Client: Here is the target, a HicB family antitoxin from a Poribacteria bacterium: MVAMGYKDYIAHIFYSEEDGCFVGDLVGIRDIVCFHADSLEEIRTVFEETVNDYVLMCEELGRPAQKPVLENQAVAAG

And the starting antibody Fv, numbered sequentially along each chain: VH: EVQLVESGGGLIQPGGSLRLSCAASGLTSKYFDMSWVRQAPGKGLEWVSVLGHRIPPKYAGSVKGRFTISRDNSKNTLYLQMNSLRAEDTAVYYCARGVAFGGMDVWGQGTTVTVSS VL: DIQMTQSPSSLSASVGDRVTITCRASQSEGYTLNWYQQKPGKAPKLLIYAADYLQSGVPSRFSGSGSGTDFTLTISSLQPEDFATYYCQQSYSSGTITFGPGTKVDIK

The two are predicted to dock like this:
Amino acid sequence: MVAMGYKDYIAHIFYSEEDGCFVGDLVGIRDIVCFHADSLEEIRTVFEETVNDYVLMCEELGRPAQKPVLENQAVAAG
Amino acid sequence: EVQLVESGGGLIQPGGSLRLSCAASGLTSKYFDMSWVRQAPGKGLEWVSVLGHRIPPKYAGSVKGRFTISRDNSKNTLYLQMNSLRAEDTAVYYCARGVAFGGMDVWGQGTTVTVSS
Amino acid sequence: DIQMTQSPSSLSASVGDRVTITCRASQSEGYTLNWYQQKPGKAPKLLIYAADYLQSGVPSRFSGSGSGTDFTLTISSLQPEDFATYYCQQSYSSGTITFGPGTKVDIK
């Protein structure tokens, strides 16, 4: 598993044997935002495009894009 | 305003093929996921397939190998190619726009597929 | 594959009642559960997304809660237009999607 960052978002990347490709998920947000690529070199570009697309899709849906949740704030909310 | 209109349904014999279309109008970008969801008479909703920009096409186990989802972004149209049809494929077929993180927020009116001798 | 259940499968209620519908998924995917309303002969309508966010244009008497495998849809004061069938639906990081079997809410 590999971690990457872009515009405050973090992705965890792993190889999916079922899909035969690398798969990435944005972490620290409640929304499921996924992407895939055939190589680790390609997946950086796909990750950045996915983050940009996520923000644009939230705007089109009329919803705020989620930001990664800080651990201490989740505990305080209870 | 985003609108989805399905077409291509009809009566077909078992073993036959049909191609469903879903024409989209409005702000349906290539970045949204598009799904087919079906509902047999008197039954609940059953997801059939999804096509996303960032994920490979996915299929319910009951249709894998027989159905193929595709999209023509230049025509803003989603397709479902249904081969080797069976009586249990009889249903109203909806297309829907959505995302994994936000559900399916726009649905078409549905097109009816009847598979019977 | 992932299984979903809904409880109850049907219920009868009066206008003004508080209605609670539950959904259980066989696998946890956090907050990826959505709720839909469907009336006979109509396409489903999205009510709640991501467990507890209210879809635009949906009355505030609808609310969602839960995470992981257990989720609840609540209608705080049932109205005549709320008699319908309600479905939960989970989206998985694998890209697959599953609907619950539905809960029919009828007039008592």

Where do they meet?

Consultant: The heavy chain covers a target helix around Asp53, Met57 and Leu61, and a strand at His36. The light chain faces the target's loop residues Arg30, Ile32 and Arg63. All structures and outcomes here are computed, not measured, and may be mistaken.

Client: With that design as the reference, what about light A50L and S91G? Ala50's backbone hydrogen-bonds to target Arg30, and Ser91 grazes target Ile32.

Consultant: The mutant ranks about level. Leu50 keeps that bond, which needs no particular side chain, and adds contact with target Asp31. Gly91 has no lasting partner.

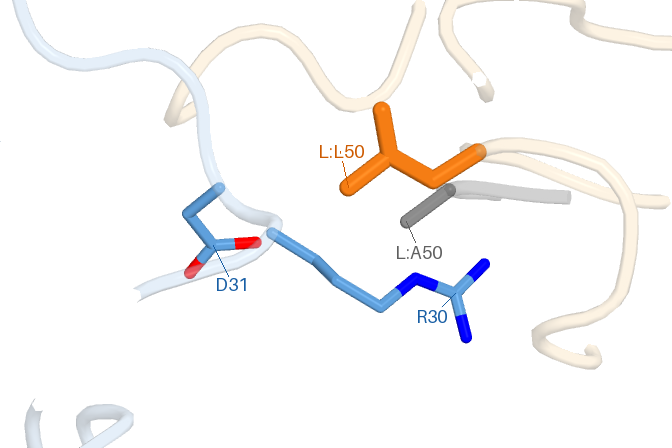
Light A50L by target Arg30 and Asp31, with the old side chain gray, the new orange and the target blue. Here and below, any dashes link polar atoms that lie close in one sampled model; the text goes by what most predictions agree on, which may be fewer bonds.

Client: Light Y31S with D52N? Both face target Arg30, Tyr31 lying against it and Asp52 forming a salt bridge.

Consultant: Predicted binding is essentially unchanged. Ser31 only brushes target Ile32, but Asn52 hydrogen-bonds to Arg30, so a neutral polar partner may suffice.

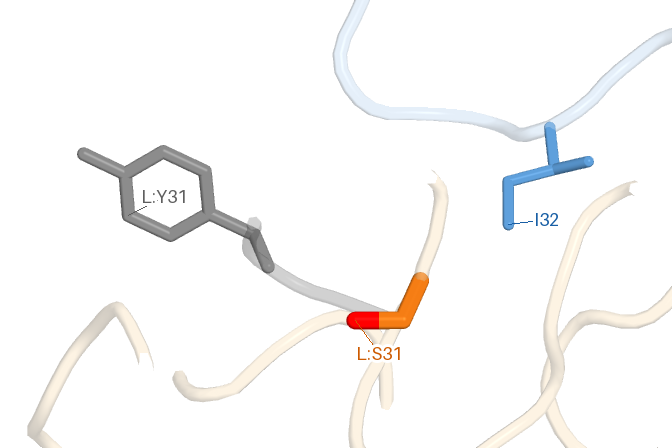
Light Y31S near target Ile32, with the old binder overlaid on the new pose.

Client: Heavy Y31S with light A51L? Tyr31 rests on target Asp53 and Met57, while Ala51 skims target Arg30.

Consultant: The calculation has no real preference. Ser31 keeps both neighbors and hydrogen-bonds to Asp53, perhaps compensating for the ring. Leu51 makes no consistent contact.

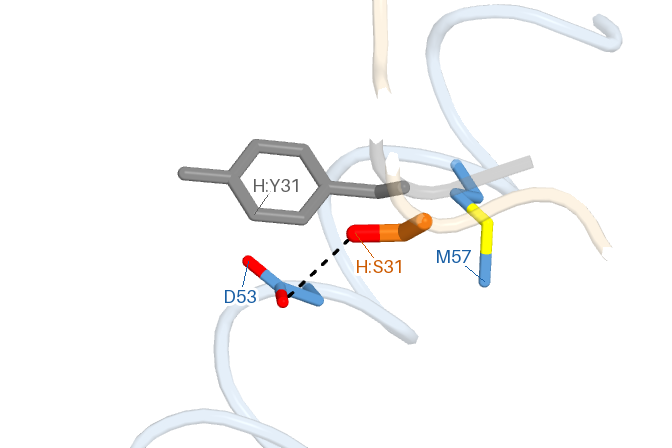
Heavy Y31S beside target Asp53 and Met57.

Client: Heavy F32V and F101L? Phe32 covers target Met57, Glu60 and Leu61. Phe101 sits among target Asp31, Ile32, Tyr54, Met57, Cys58 and Leu61.

Consultant: They are comparable to the reference by the score. Val32 hardly reaches the helix and Leu101 keeps only Ile32. New contacts from heavy Ser29 to Glu60, and heavy Val99 to Leu61 and Arg63, may offset the losses.

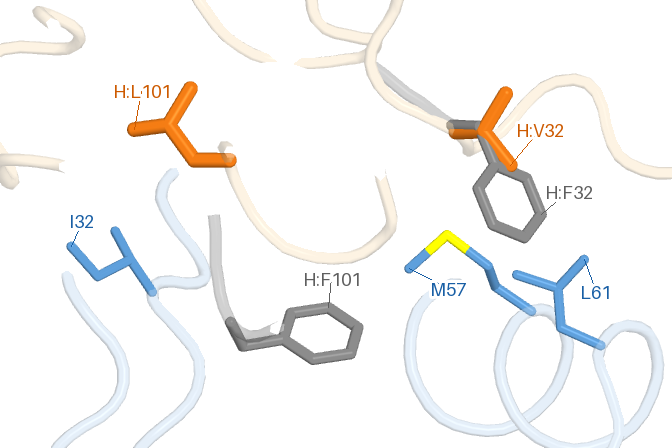
Heavy F101L and F32V with target Ile32, Met57 and Leu61, the old binder overlaid on the new pose.

Client: Heavy P56D and light Y49Q? Pro56 touches target His36, and Tyr49, a framework residue, lies against target Arg63.

Consultant: The predicted effect is negative, and no reliable pose emerges. Putting a carboxylate near target Asp19 or removing the ring beside Arg63 could each be costly.

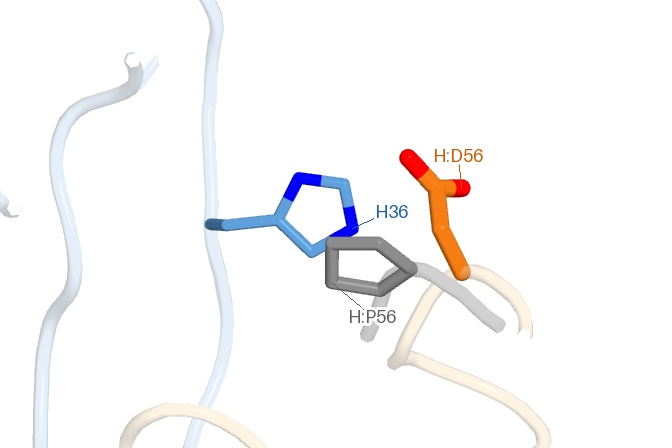
Heavy P56D next to target His36.

Client: Heavy F101Y with light A50K? Phe101 occupies that largely hydrophobic patch, and Ala50 has its backbone bond to target Arg30.

Consultant: This mutant ranks lower, with its placement uncertain. A buried hydroxyl or a lysine near Arg30 might be unwelcome, but both are guesses.

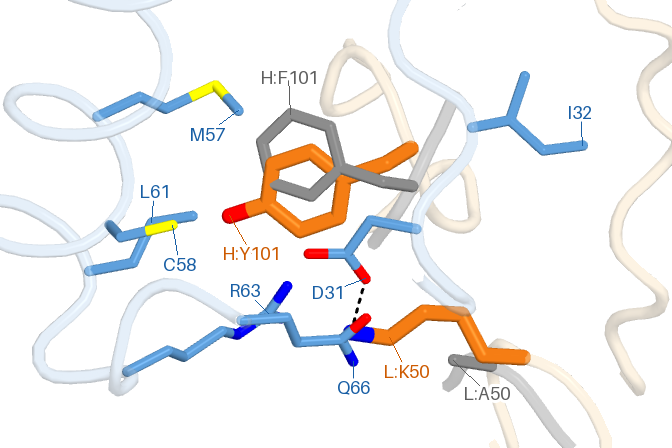
Heavy F101Y and light A50K with target Asp31, Ile32, Met57, Cys58, Leu61, Arg63 and Gln66.

Client: Heavy F32H and G102P, plus light Y31W? Phe32 covers the helix, Gly102's backbone bonds to target Arg63, and Tyr31 meets target Arg30.

Consultant: The predicted effect is neutral. His32 retains only target Met57, Pro102 trades the bond for packing against target Leu61, and Trp31 stays on Arg30. Gains and losses may cancel.

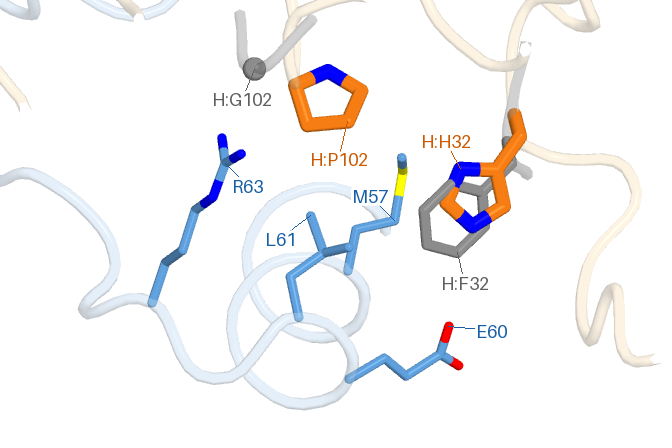
Heavy F32H and G102P with target Met57, Glu60, Leu61 and Arg63.

Client: Heavy Y31G and F101S with light T32S? That removes the rings on target Asp53 and in the hydrophobic patch, and trims a threonine touching target Ile32.

Consultant: The ranking scarcely moves. Gly31 nearly loses contact, while Ser32 still meets Ile32. Ser101 hydrogen-bonds to the backbone of target Arg30 and Ile32, suggesting that the loop's exposed backbone offers an alternative to hydrophobic packing.

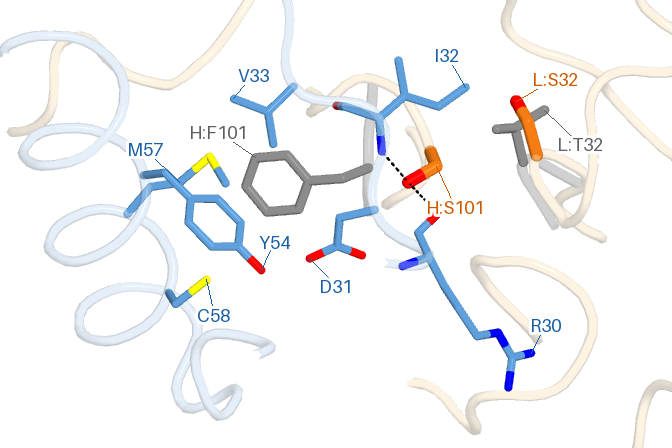
Heavy F101S and light T32S with target Arg30, Asp31, Ile32, Val33, Tyr54, Met57 and Cys58.

Client: Heavy D105T and light A51I? Asp105 only grazes target Leu61 and Arg63, as Ala51 does target Arg30.

Consultant: The calculation disfavors the pair and gives no dependable pose. Such faint contacts don't explain that, though Asp105 might support its own loop's shape.

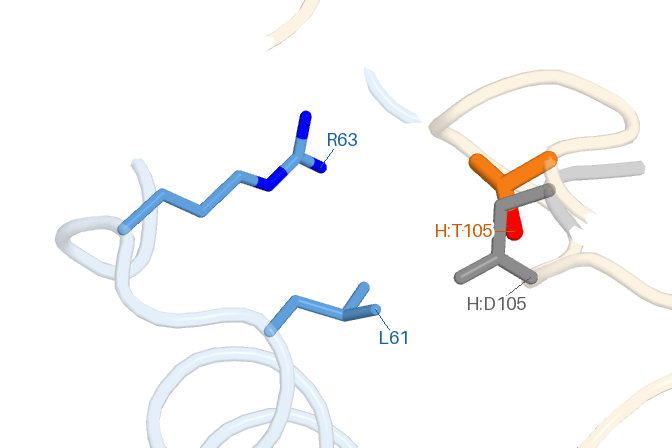
Heavy D105T near target Leu61 and Arg63.

Client: Heavy L27F and G102A? Leu27 brushes target Glu60, and Gly102 has its backbone bond to target Arg63.

Consultant: Predicted binding holds about steady. Phe27 remains peripheral, and Ala102 loses the bond and skims target Asp31. As with proline there, that bond looks dispensable.

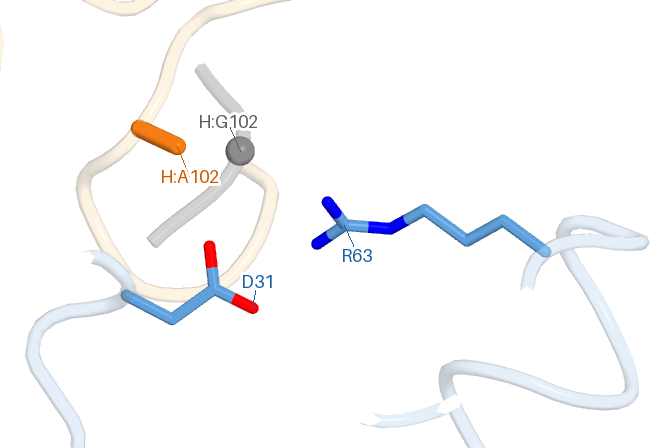
Heavy G102A with target Asp31 and Arg63.

Client: Heavy P56L and V99A with light S93K? Pro56 touches target His36, Val99 touches target Met57, and Ser93 just reaches target Asp25, Ile32 and Cys34.

Consultant: Predicted binding is stronger, and this becomes the reference. Lys93 lies along those same residues and forms a salt bridge with Asp25. Leu56 spans His36 and target Asp19, while Ala99 loses contact. The longer side chains plausibly help by reaching across the strands, though their contributions can't be separated.

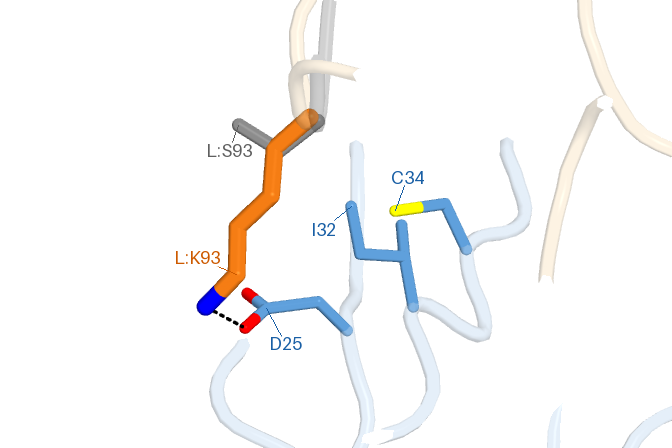
Light S93K with target Asp25, Ile32 and Cys34.

Client: From there, heavy F101A and light Y53N? Phe101 now touches target Asp31, Ile32, Tyr54, Met57 and Leu61, and Tyr53 leans on target Arg30.

Consultant: The mutant roughly ties with the reference. Ala101 keeps only Asp31, Asn53 hardly meets Arg30, and light Lys93 loses its salt bridge. The contacts don't explain why this costs so little.

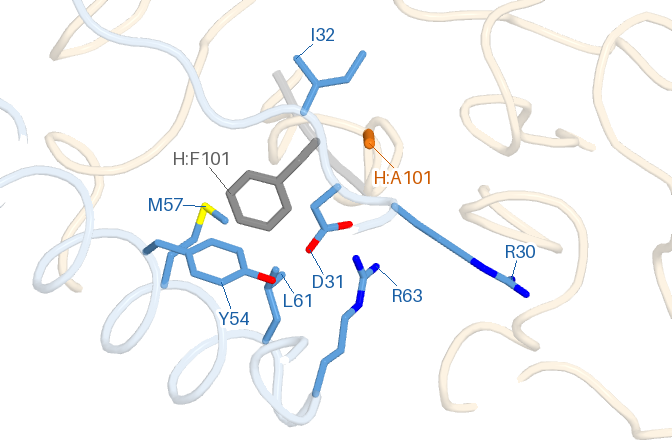
Heavy F101A with target Arg30, Asp31, Ile32, Tyr54, Met57, Leu61 and Arg63.

Client: What if heavy F101A, in that same patch, comes with heavy R54Y? Arg54 touches target Phe35 and Thr50, bonds to His36 through its backbone, and forms salt bridges with Glu49 and Asp53.

Consultant: That is superior by the score and takes over as the reference. Tyr54 keeps the His36 bonding, rests against the other residues, and hydrogen-bonds to Asp53 and the Glu49 backbone. Ala101 again touches only Asp31. A ring with a polar tip seems suited to this spot between strand and helix, but the swap isn't tested alone.

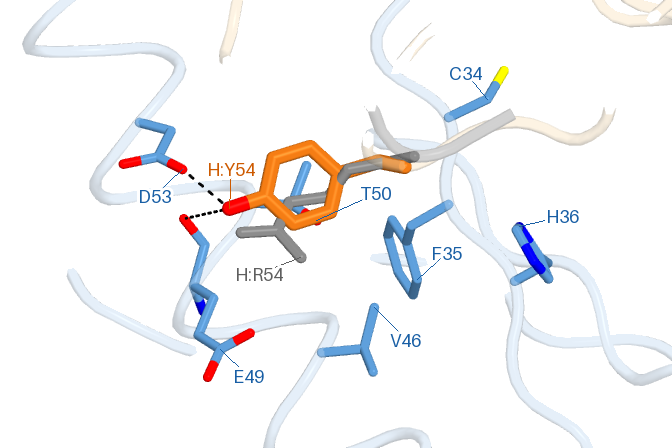
Heavy R54Y with target Cys34, Phe35, His36, Val46, Glu49, Thr50 and Asp53.

Client: And heavy Y54R with heavy K58R and light G95Y? Tyr54 has the contacts you describe, Lys58 pairs with target Asp19, and Gly95 has no regular partner.

Consultant: The predicted effect is negligible, so the reference stays. Arg54 regains its salt bridges, Arg58 keeps the Asp19 pairing, and Tyr95 settles on target Ile32 and Cys34. Either arginine serves about as well as tyrosine at 54, or the other swaps mask a loss.

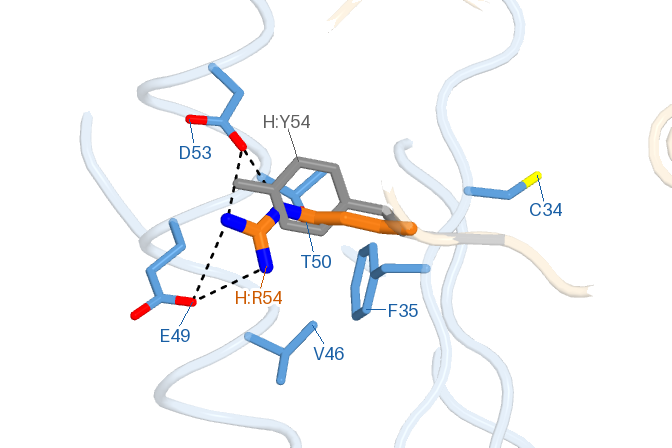
Heavy Y54R with target Cys34, Phe35, Val46, Glu49, Thr50 and Asp53.

Client: Heavy F32I and D105N? Phe32 covers target Met57, Glu60 and Leu61, while Asp105 grazes Leu61.

Consultant: Predicted binding is weaker. Ile32 keeps only Met57, and Asn105 stays marginal, near Leu61 and target Arg63. Valine and histidine at 32 are tolerated in earlier mutants, whereas both mutants lacking Asp105 fall behind. That casts suspicion on losing the aspartate, without proving it.

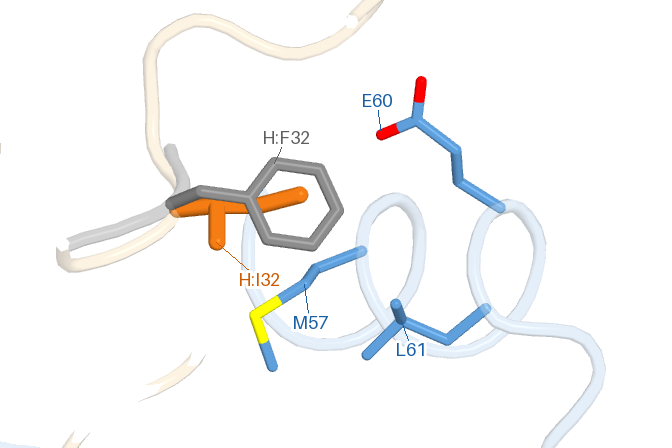
Heavy F32I with target Met57, Glu60 and Leu61.

Client: Heavy Y31L and light Y49S? Tyr31 now touches target Asp53 and Leu56. Tyr49 lies against target Arg63 and hydrogen-bonds to it.

Consultant: This mutant is inferior by the score. Leu31 contacts target Val33, Asp53, Tyr54 and Met57, but Ser49 lets go of Arg63, as does light Gln55. Since heavy 31 tolerates serine and glycine, and the Y49Q mutant also drops, losing Tyr49 is the likelier cause.

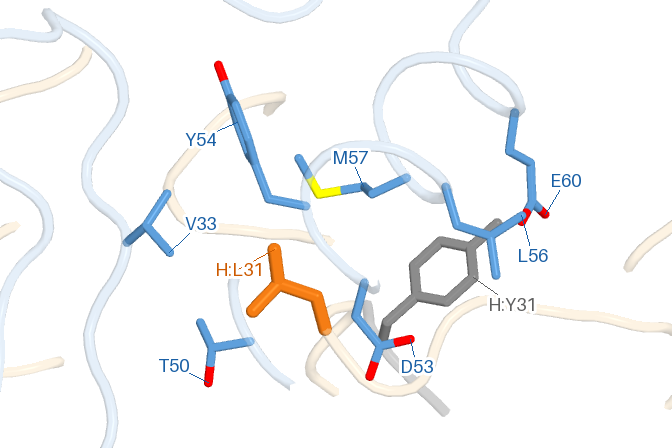
Heavy Y31L with target Val33, Thr50, Asp53, Tyr54, Leu56, Met57 and Glu60.

Client: Heavy A100P and G103D? Ala100 touches target Asp31 and Met57, and Gly103 makes no lasting contact.

Consultant: The calculation favors this by a wide margin, making it the reference. Pro100 nestles against target Asp31, Tyr54, Met57 and Leu61, with a backbone-to-backbone hydrogen bond to Ile32. Asp103 forms a salt bridge with target Arg63, and heavy Ser29 bonds to Glu60. Proline may stiffen the loop while filling the patch Phe101 once held, and aspartate supplies a complementary charge. Neither can take sole credit.

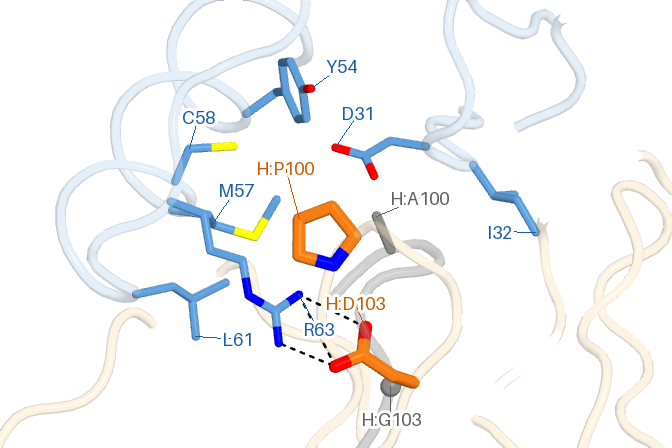
Heavy A100P and G103D with target Asp31, Ile32, Tyr54, Met57, Cys58, Leu61 and Arg63.

Client: Which design is best overall?

Consultant: That one, which carries heavy R54Y, P56L, V99A, A100P, F101A and G103D, plus light S93K. It ranks far higher than the start, with moderate confidence in its predicted interface.

Its sequence is: VH: EVQLVESGGGLIQPGGSLRLSCAASGLTSKYFDMSWVRQAPGKGLEWVSVLGHYILPKYAGSVKGRFTISRDNSKNTLYLQMNSLRAEDTAVYYCARGAPAGDMDVWGQGTTVTVSS VL: DIQMTQSPSSLSASVGDRVTITCRASQSEGYTLNWYQQKPGKAPKLLIYAADYLQSGVPSRFSGSGSGTDFTLTISSLQPEDFATYYCQQSYKSGTITFGPGTKVDIK

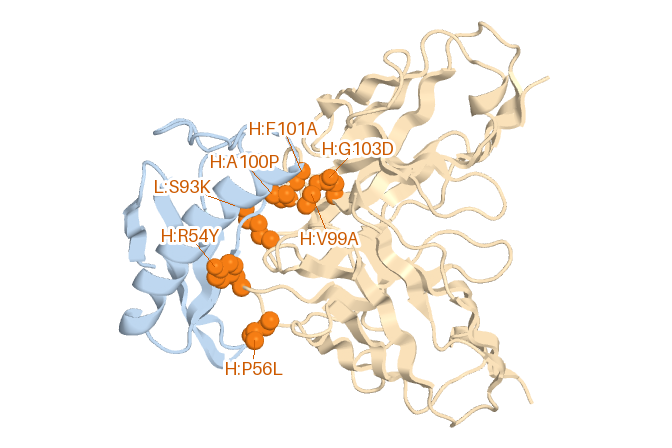
The final complex, with the target pale blue, the binder pale orange and the changed side chains as orange spheres.

Client: So what does this target want from a binder?

Consultant: The predictions favor nonpolar cover for the target's Tyr54, Met57 and Leu61 patch, supplied by proline at heavy 100 with Phe32 alongside. A large residue at heavy 101 is unnecessary. Heavy 54 suits tyrosine, or possibly arginine, reaching target Glu49 and Asp53 while its backbone pairs with His36. Leucine fits beside it at heavy 56.

Around that core, they favor matching charges: heavy Asp103 for target Arg63, light Lys93 for target Asp25, a basic residue at heavy 58 for target Asp19, and an acidic or polar one at light 52 for target Arg30.

They argue against replacing light Tyr49 or heavy Asp105, and more tentatively against aspartate at heavy 56, tyrosine at heavy 101 or lysine at light 50. Every swap comes with others, so these preferences remain inferences.